# Substitutions in a minibinder against the Gnk2-homologous domain of receptor-like kinase 42

The target is a Gnk2-homologous domain of Arabidopsis thaliana cysteine-rich receptor-like protein kinase 42: TVSGLFCGGRSKSSADPNYIPTFVEDMHSLSLKLTTRRFATESLNSTTSIYALIQCHDDLSPSDCQLCYAIARTRIPRCLPSSSARIFLDGCFLRYETYEF

The starting design is a 78-residue minibinder: DYERFYDGKVREVERFIRRIRRRKRRNASLGGRAARRFERREFREIQEKTEEFDKEVGKKLLEHLEYLKSKKGKKNNQ

A model of the two together, with the target as the first chain:
Amino acid sequence: TVSGLFCGGRSKSSADPNYIPTFVEDMHSLSLKLTTRRFATESLNSTTSIYALIQCHDDLSPSDCQLCYAIARTRIPRCLPSSSARIFLDGCFLRYETYEF
Amino acid sequence: DYERFYDGKVREVERFIRRIRRRKRRNASLGGRAARRFERREFREIQEKTEEFDKEVGKKLLEHLEYLKSKKGKKNNQ
Repeated sequence: TVSGLFCGGRSKSSADPNYIPTFVEDMHSLSLKLTTRRFATESLNSTTSIYALIQCHDDLSPSDCQLCYAIARTRIPRCLPSSSARIFLDGCFLRYETYEF
Repeated sequence: DYERFYDGKVREVERFIRRIRRRKRRNASLGGRAARRFERREFREIQEKTEEFDKEVGKKLLEHLEYLKSKKGKKNNQ
């Protein structure tokens, strides 16, 4: 169940949405990292940086963490082209920004 | 009609996740190698489904945004 989805501030970036391909790559990279851990960050070097973080609850199995992340990553794009977003689920938390945090 | 496309894809992934959860419950008693095989298979399926979603949605969103920019440019080009 989605507990909350928060899109970034009102001054949405009027900057080029070139970061969308980077966002997609970050989401893929995080899913790979979750095979070995419950917490991961990603910031692929590209012309537009997206800094992303996924944190699963400690008591989730690896596959439950992946399921939670799958829900999070399919809902958080609703905030695009906003330059930041946070989604809180019962089992995990996903966040992206266009700045390092 | 990007928004309708997106909503449809999200629902598709959510149905898939519900199926996975039901399957996990049915197989909760598995142990040893069978449990590990089952988890690896589920992991692969989840990866494939979300990767498919990313490719389709990312491509469509970029196309939609490009279309909107093209229309604005043409209208303002006079």

The site is mostly helical. Target residues L67, A70, I71 and T74 form a largely nonpolar central strip, with S63 and D64 at one end and R73, R75 and R78 toward the other. A neighboring stretch of the target presents I20, V24, H28, S31 and T35. The binder lays helix 1 along the strip, while its helix 2 spans both the strip and the neighboring stretch.

Nothing here is measured in a lab: the structures and the effects of substitutions are all computed. Each variant is built on the template, meaning the best design so far, and compared with it.

Variant 1. D7G leaves predicted binding unchanged. In helix 1, the binder's D7 forms a salt bridge with target R78, whereas glycine makes no lasting contact. The charge pair appears dispensable, as salt bridges often are when water can solvate both partners. The starting design remains the template.

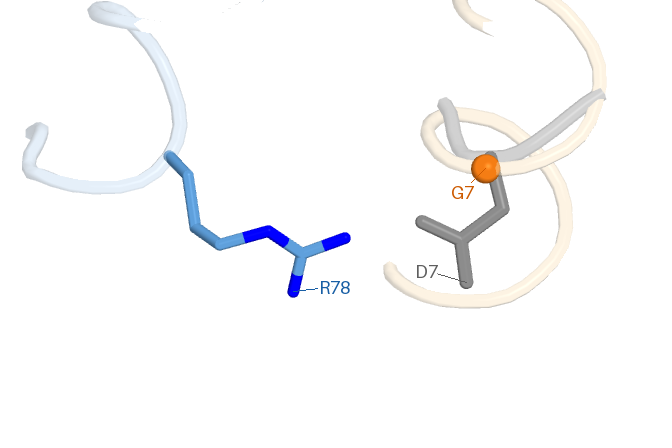
D7G beside target R78, with the old side chain in gray, the new residue in orange and the target in blue. These views use one predicted model apiece and draw its polar contacts as dashes; the text counts only contacts that most of the models share.

Variant 2. With F53D, predicted affinity is lower. The F53 ring in helix 2 rests against target T74, and aspartate gives up that contact. Binder D54 gains packing against target R73, but the binder's Y6, I17 and Q47 lose their respective contacts with the target's R78 backbone, A70 and S31. A short, charged side chain probably leaves the central strip poorly covered.

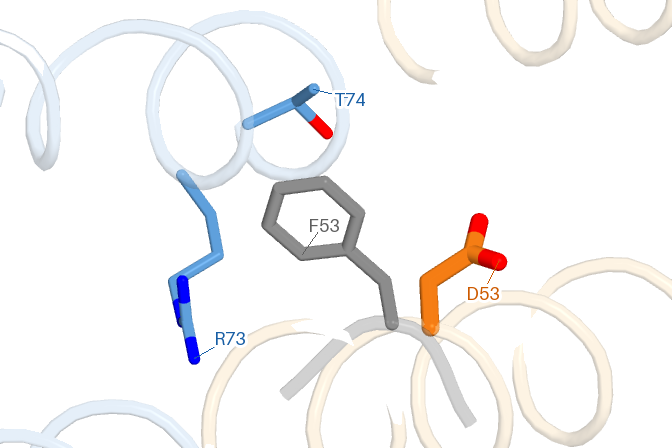
F53D with target residues R73 and T74.

Variant 3. V13Y is disfavored by the calculation. V13 in helix 1 sits against target T74, and tyrosine reaches both T74 and A70. Elsewhere binder E39 engages target S63, but binder Y6 loses its hydrogen bonds to the backbone of target R75 and R78, and binder I17 leaves A70. The large ring may wedge helix 1 out of its seat.

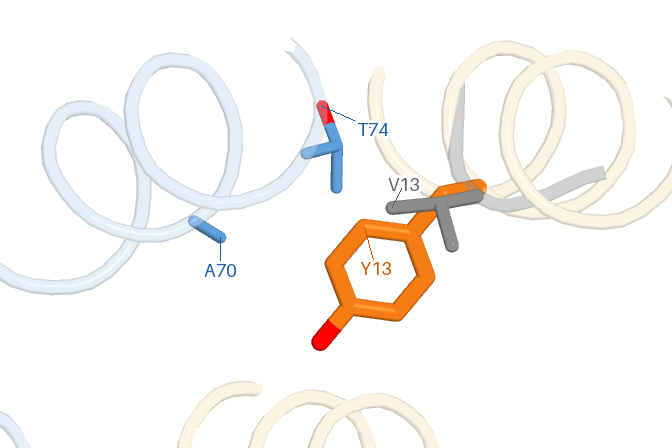
V13Y next to target A70 and T74.

Variant 4. F43D and I46E together make predicted binding far weaker. In the template these helix 2 residues supply nonpolar packing, F43 against target T35 and Q66, and I46 against target Q66 and L67. The variant cannot be placed reliably on the target, so its contacts are unknown. Burying carboxylates here is plausibly costly, though the loss cannot be divided between the substitutions.

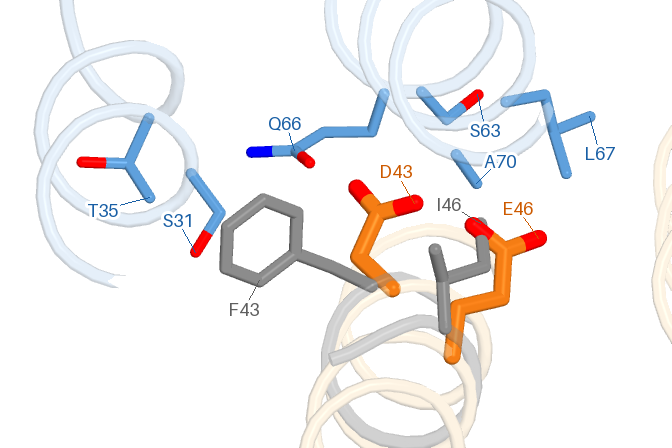
F43D and I46E laid onto the template's pose, with target S31, T35, S63, Q66, L67 and A70.

Variant 5. The predicted effect of D7V with F53Y is negative. Valine drops the salt bridge to target R78, and tyrosine fails to keep the phenylalanine's contact with target T74. Binder V57 picks up target P77, but binder Y6 loses hydrogen bonds to the T74 and R78 backbone. Since D7G is tolerated, F53Y is the likelier cause, although neither substitution is tested alone.

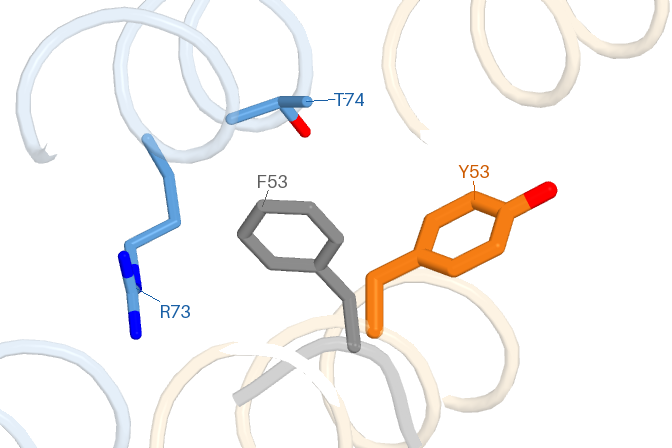
F53Y near target R73 and T74.

Variant 6. Combining D54K with L65F sharply reduces predicted binding. Along helix 2 of the template, D54 pairs with target R73 and L65 lies against target P17. No dependable binding arrangement emerges for the variant. Lysine would put a positive charge beside the arginine, which is a reasonable explanation, but the bulkier ring at position 65 may also contribute.

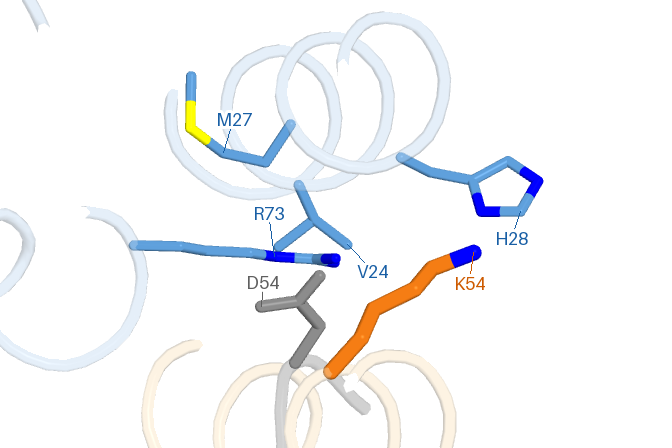
D54K among target V24, M27, H28 and R73.

Variant 7. Predicted affinity is about the same with R21Y. R21 in helix 1 only grazes target L67 and I71, while tyrosine settles against L67. The added packing brings no evident benefit, perhaps because the binder's I17, I20 and K24 already cover that leucine. The template keeps arginine.

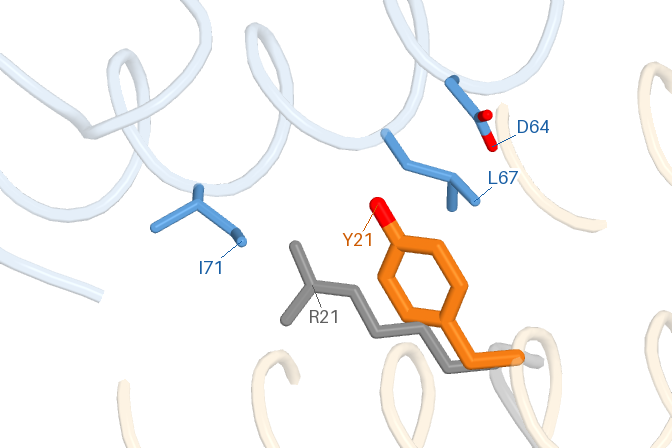
R21Y with target D64, L67 and I71.

Variant 8. Y6I paired with R21V is strongly disfavored by the calculation. Y6 in helix 1 hydrogen-bonds to the backbone of target T74, R75 and R78 and lies against P77 and R78, whereas binder R21 makes only marginal contact. The variant's placement is uncertain. Isoleucine has neither the ring nor the hydroxyl of tyrosine, which could explain the result, but an effect of V21 cannot be excluded.

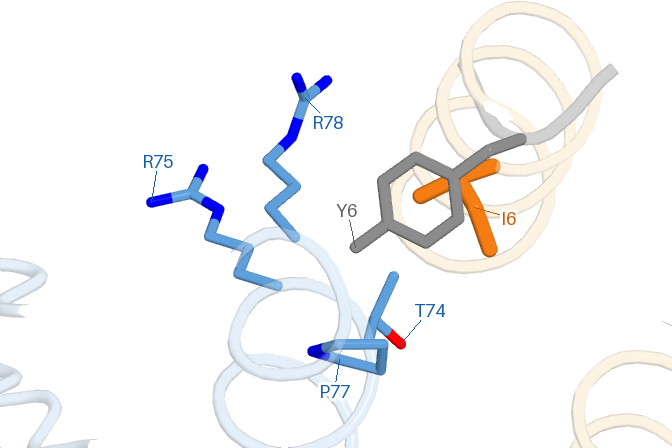
Y6I beside target T74, R75, P77 and R78.

Variant 9. For Y6S with L61W, predicted affinity is much lower. The template's Y6 grips the target backbone around R75, and its L61 in helix 2 fits against target I20 and L80. The modelled complex is too uncertain to show new contacts. Serine is probably too short to put its hydroxyl where tyrosine does, and tryptophan may overfill the leucine's space. Either could account for the loss.

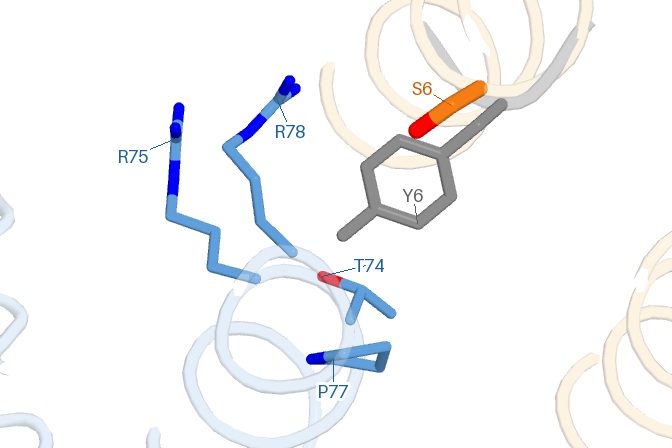
Y6S laid onto the template's pose, with target T74, R75, P77 and R78.

Variant 10. E51Q with G73E improves predicted binding. E51 in helix 2 leans on target H28, and glutamine keeps that contact while adding a hydrogen bond to it. Binder position 73, farther along the helix, makes no persistent target contact as either residue. A neutral amide may suit H28 better, and replacing glycine may steady the helix, but these effects are not separated. Both substitutions enter the template.

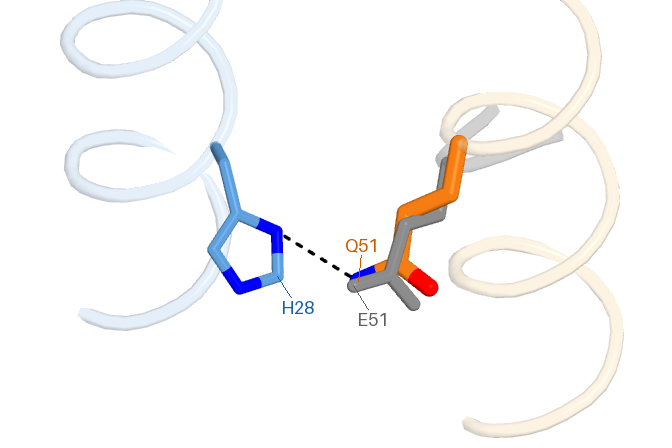
E51Q next to target H28.

Variant 11. D7E with D54W has a neutral predicted effect. Glutamate preserves the salt bridge to target R78. D54, which in this template touches target V24 and pairs with R73, gives way to a tryptophan lying across target F23, V24, R73 and P77. The binder also gains contacts at target P62 and S63 while losing hydrogen bonds to S31 and the R78 backbone. Broader packing may offset the lost charge pair. Neither substitution is kept.

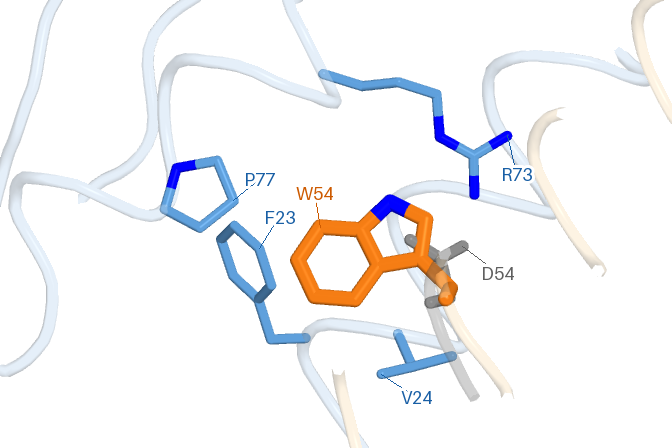
D54W among target F23, V24, R73 and P77.

Variant 12. Predicted binding is stronger with E42V. E42 in helix 2 has no stable target contact, and valine only brushes target S63. Nearby, binder K24 now packs against S63 and binder E39 hydrogen-bonds to it, while binder L62 loses target I20. Valine's own contact explains little, so the benefit may be indirect, through its neighbors or through less negative charge near target D64. E42V is carried forward.

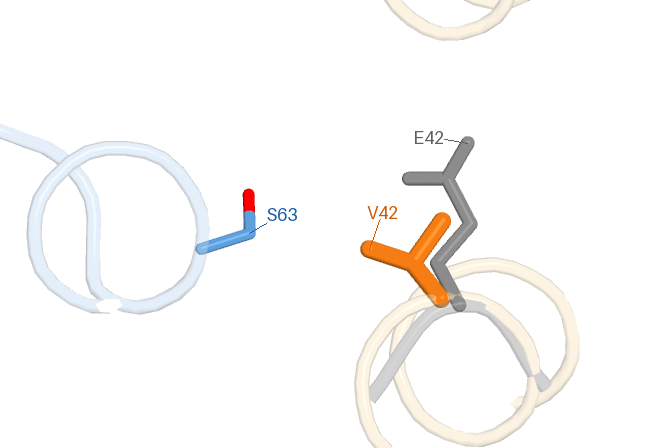
E42V beside target S63.

Variant 13. Q51H is neither favored nor disfavored by the calculation. In the current template Q51 makes only glancing contact with target H28. Histidine packs against that residue, and binder L62 regains target I20. These contacts bring no clear advantage, suggesting that amide and imidazole serve about equally well here. The template stays as it is.

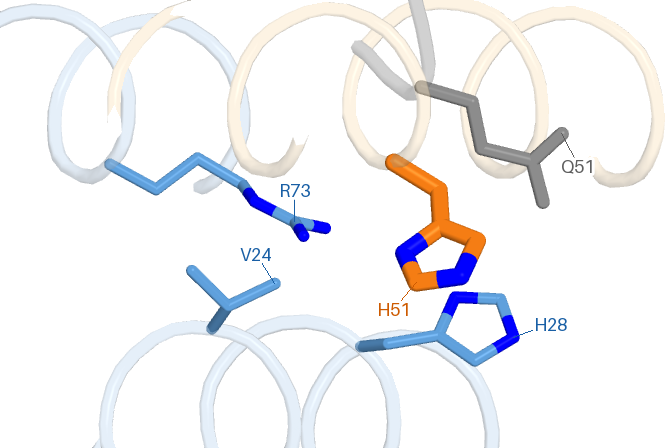
Q51H with target V24, H28 and R73.

Variant 14. E14D with I17Y has a large negative predicted effect. In helix 1, aspartate retains the salt bridge to target R75, and tyrosine keeps the isoleucine's contacts with target L67, A70 and I71 while adding T74. Binder R21 moves onto L67, but binder K24 leaves it, and binder Y6 loses its hydrogen bond to the target's R78 backbone. The contacts alone do not explain so large a drop. Crowding by the ring or strain from the shorter acid may be responsible.

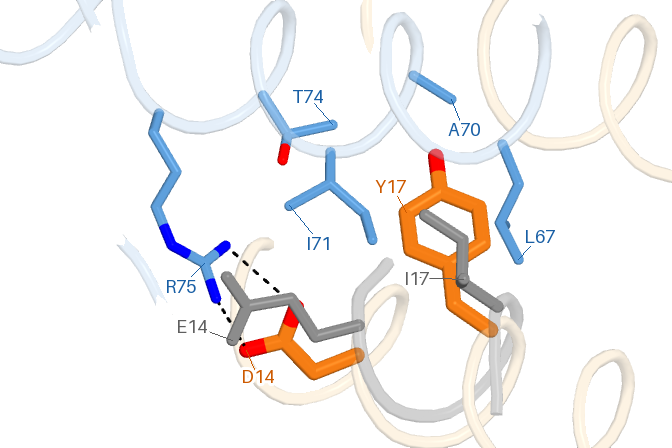
E14D and I17Y with target L67, A70, I71, T74 and R75.

Variant 15. V13T gives weaker predicted binding. Threonine has nearly the shape of valine and touches the same target residue, T74, and the only other change is that binder Q51 gains packing against target H28. The likely cost is a hydroxyl in place of a methyl group at a sheltered position. Taken with V13Y, this suggests that both size and polarity matter here.

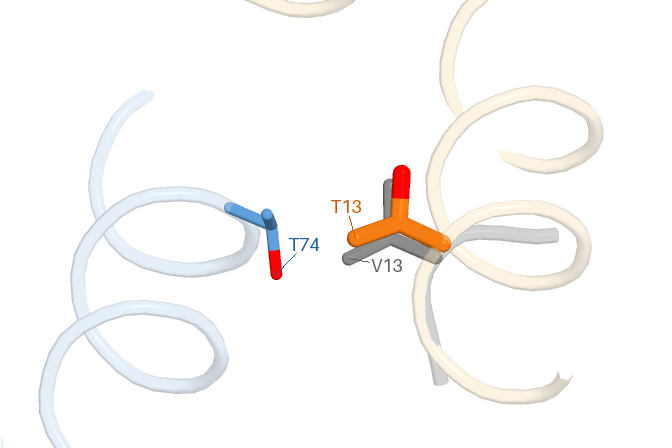
V13T next to target T74.

Variant 16. With F43I and Q51H, predicted affinity is higher. F43 lies against target T35 and Q66, whereas isoleucine keeps Q66 and exchanges T35 for P62 and S63. H51 again packs against target H28. Binder E39 also closes in on P62 and S63, although the binder's Y6, I17 and K24 each give up some contact. Q51H alone is neutral on this template, so the gain probably comes from F43I, possibly in concert with the histidine. Both are carried forward.

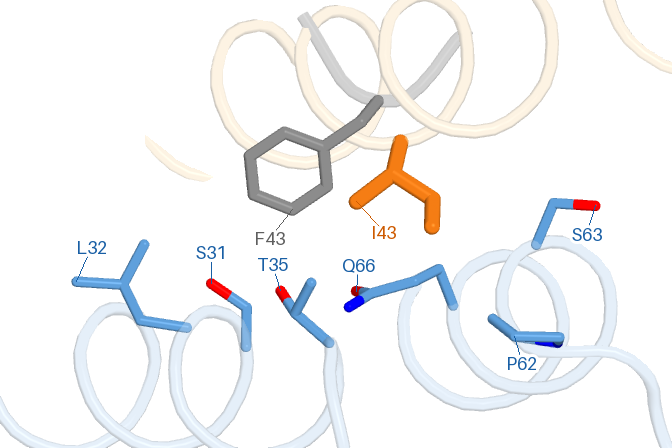
F43I among target S31, L32, T35, P62, S63 and Q66.

Variant 17. R21K leaves predicted affinity essentially unchanged. Lysine rests against target L67, where arginine only skims L67 and I71, and binder L65 loses its contact with target P81. As with R21Y, closer contact from this position seems to add little. The template retains R21.

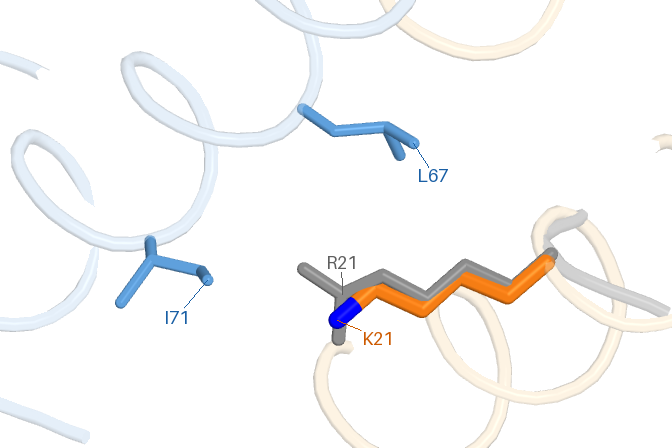
R21K beside target L67 and I71.

The best design overall is variant 16, which differs from the start by E42V, F43I, E51H and G73E. Its predicted binding is far stronger than that of the starting design, and its interface is modelled with confidence.

Its sequence is: DYERFYDGKVREVERFIRRIRRRKRRNASLGGRAARRFERRVIREIQEKTHEFDKEVGKKLLEHLEYLKSKKEKKNNQ

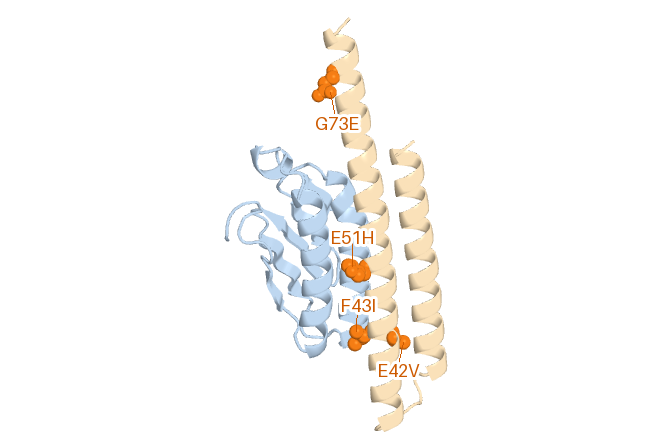
The whole final complex, with the target in pale blue, the binder in pale orange and the side chains that differ from the start as orange spheres.

Against the target's central strip, the predictions favor nonpolar side chains of closely matched size. The binder's V13 and F53 cover target T74, while its I17, I20 and I46 gather around target L67. Position 13 does better with valine than with a bulkier or more polar residue, and position 53 does better with phenylalanine than with aspartate. Tyrosine at binder position 17 or 53 and acids at 43 and 46 are also best avoided, although that evidence comes from paired substitutions.

At the arginine-rich end, the predictions favor keeping binder Y6, whose hydroxyl reaches the target backbone, along with the leucines at 61 and 65. Every variant that replaces one of these fares much worse, though each also carries another change. Facing target R73, binder position 54 accepts an acid or, alongside D7E, a broad aromatic ring, while a positive charge is suspect. Binder positions 7 and 21 look more permissive.

Near target P62 and S63, the calculation prefers branched nonpolar residues, valine at binder position 42 and isoleucine at 43, with the binder's E39 and K24 supplying polar contacts to target S63 and D64. Opposite target H28, it accepts glutamine or histidine at binder position 51. Their apparent advantage over glutamate is seen only in designs that also replace the helical glycine at binder position 73.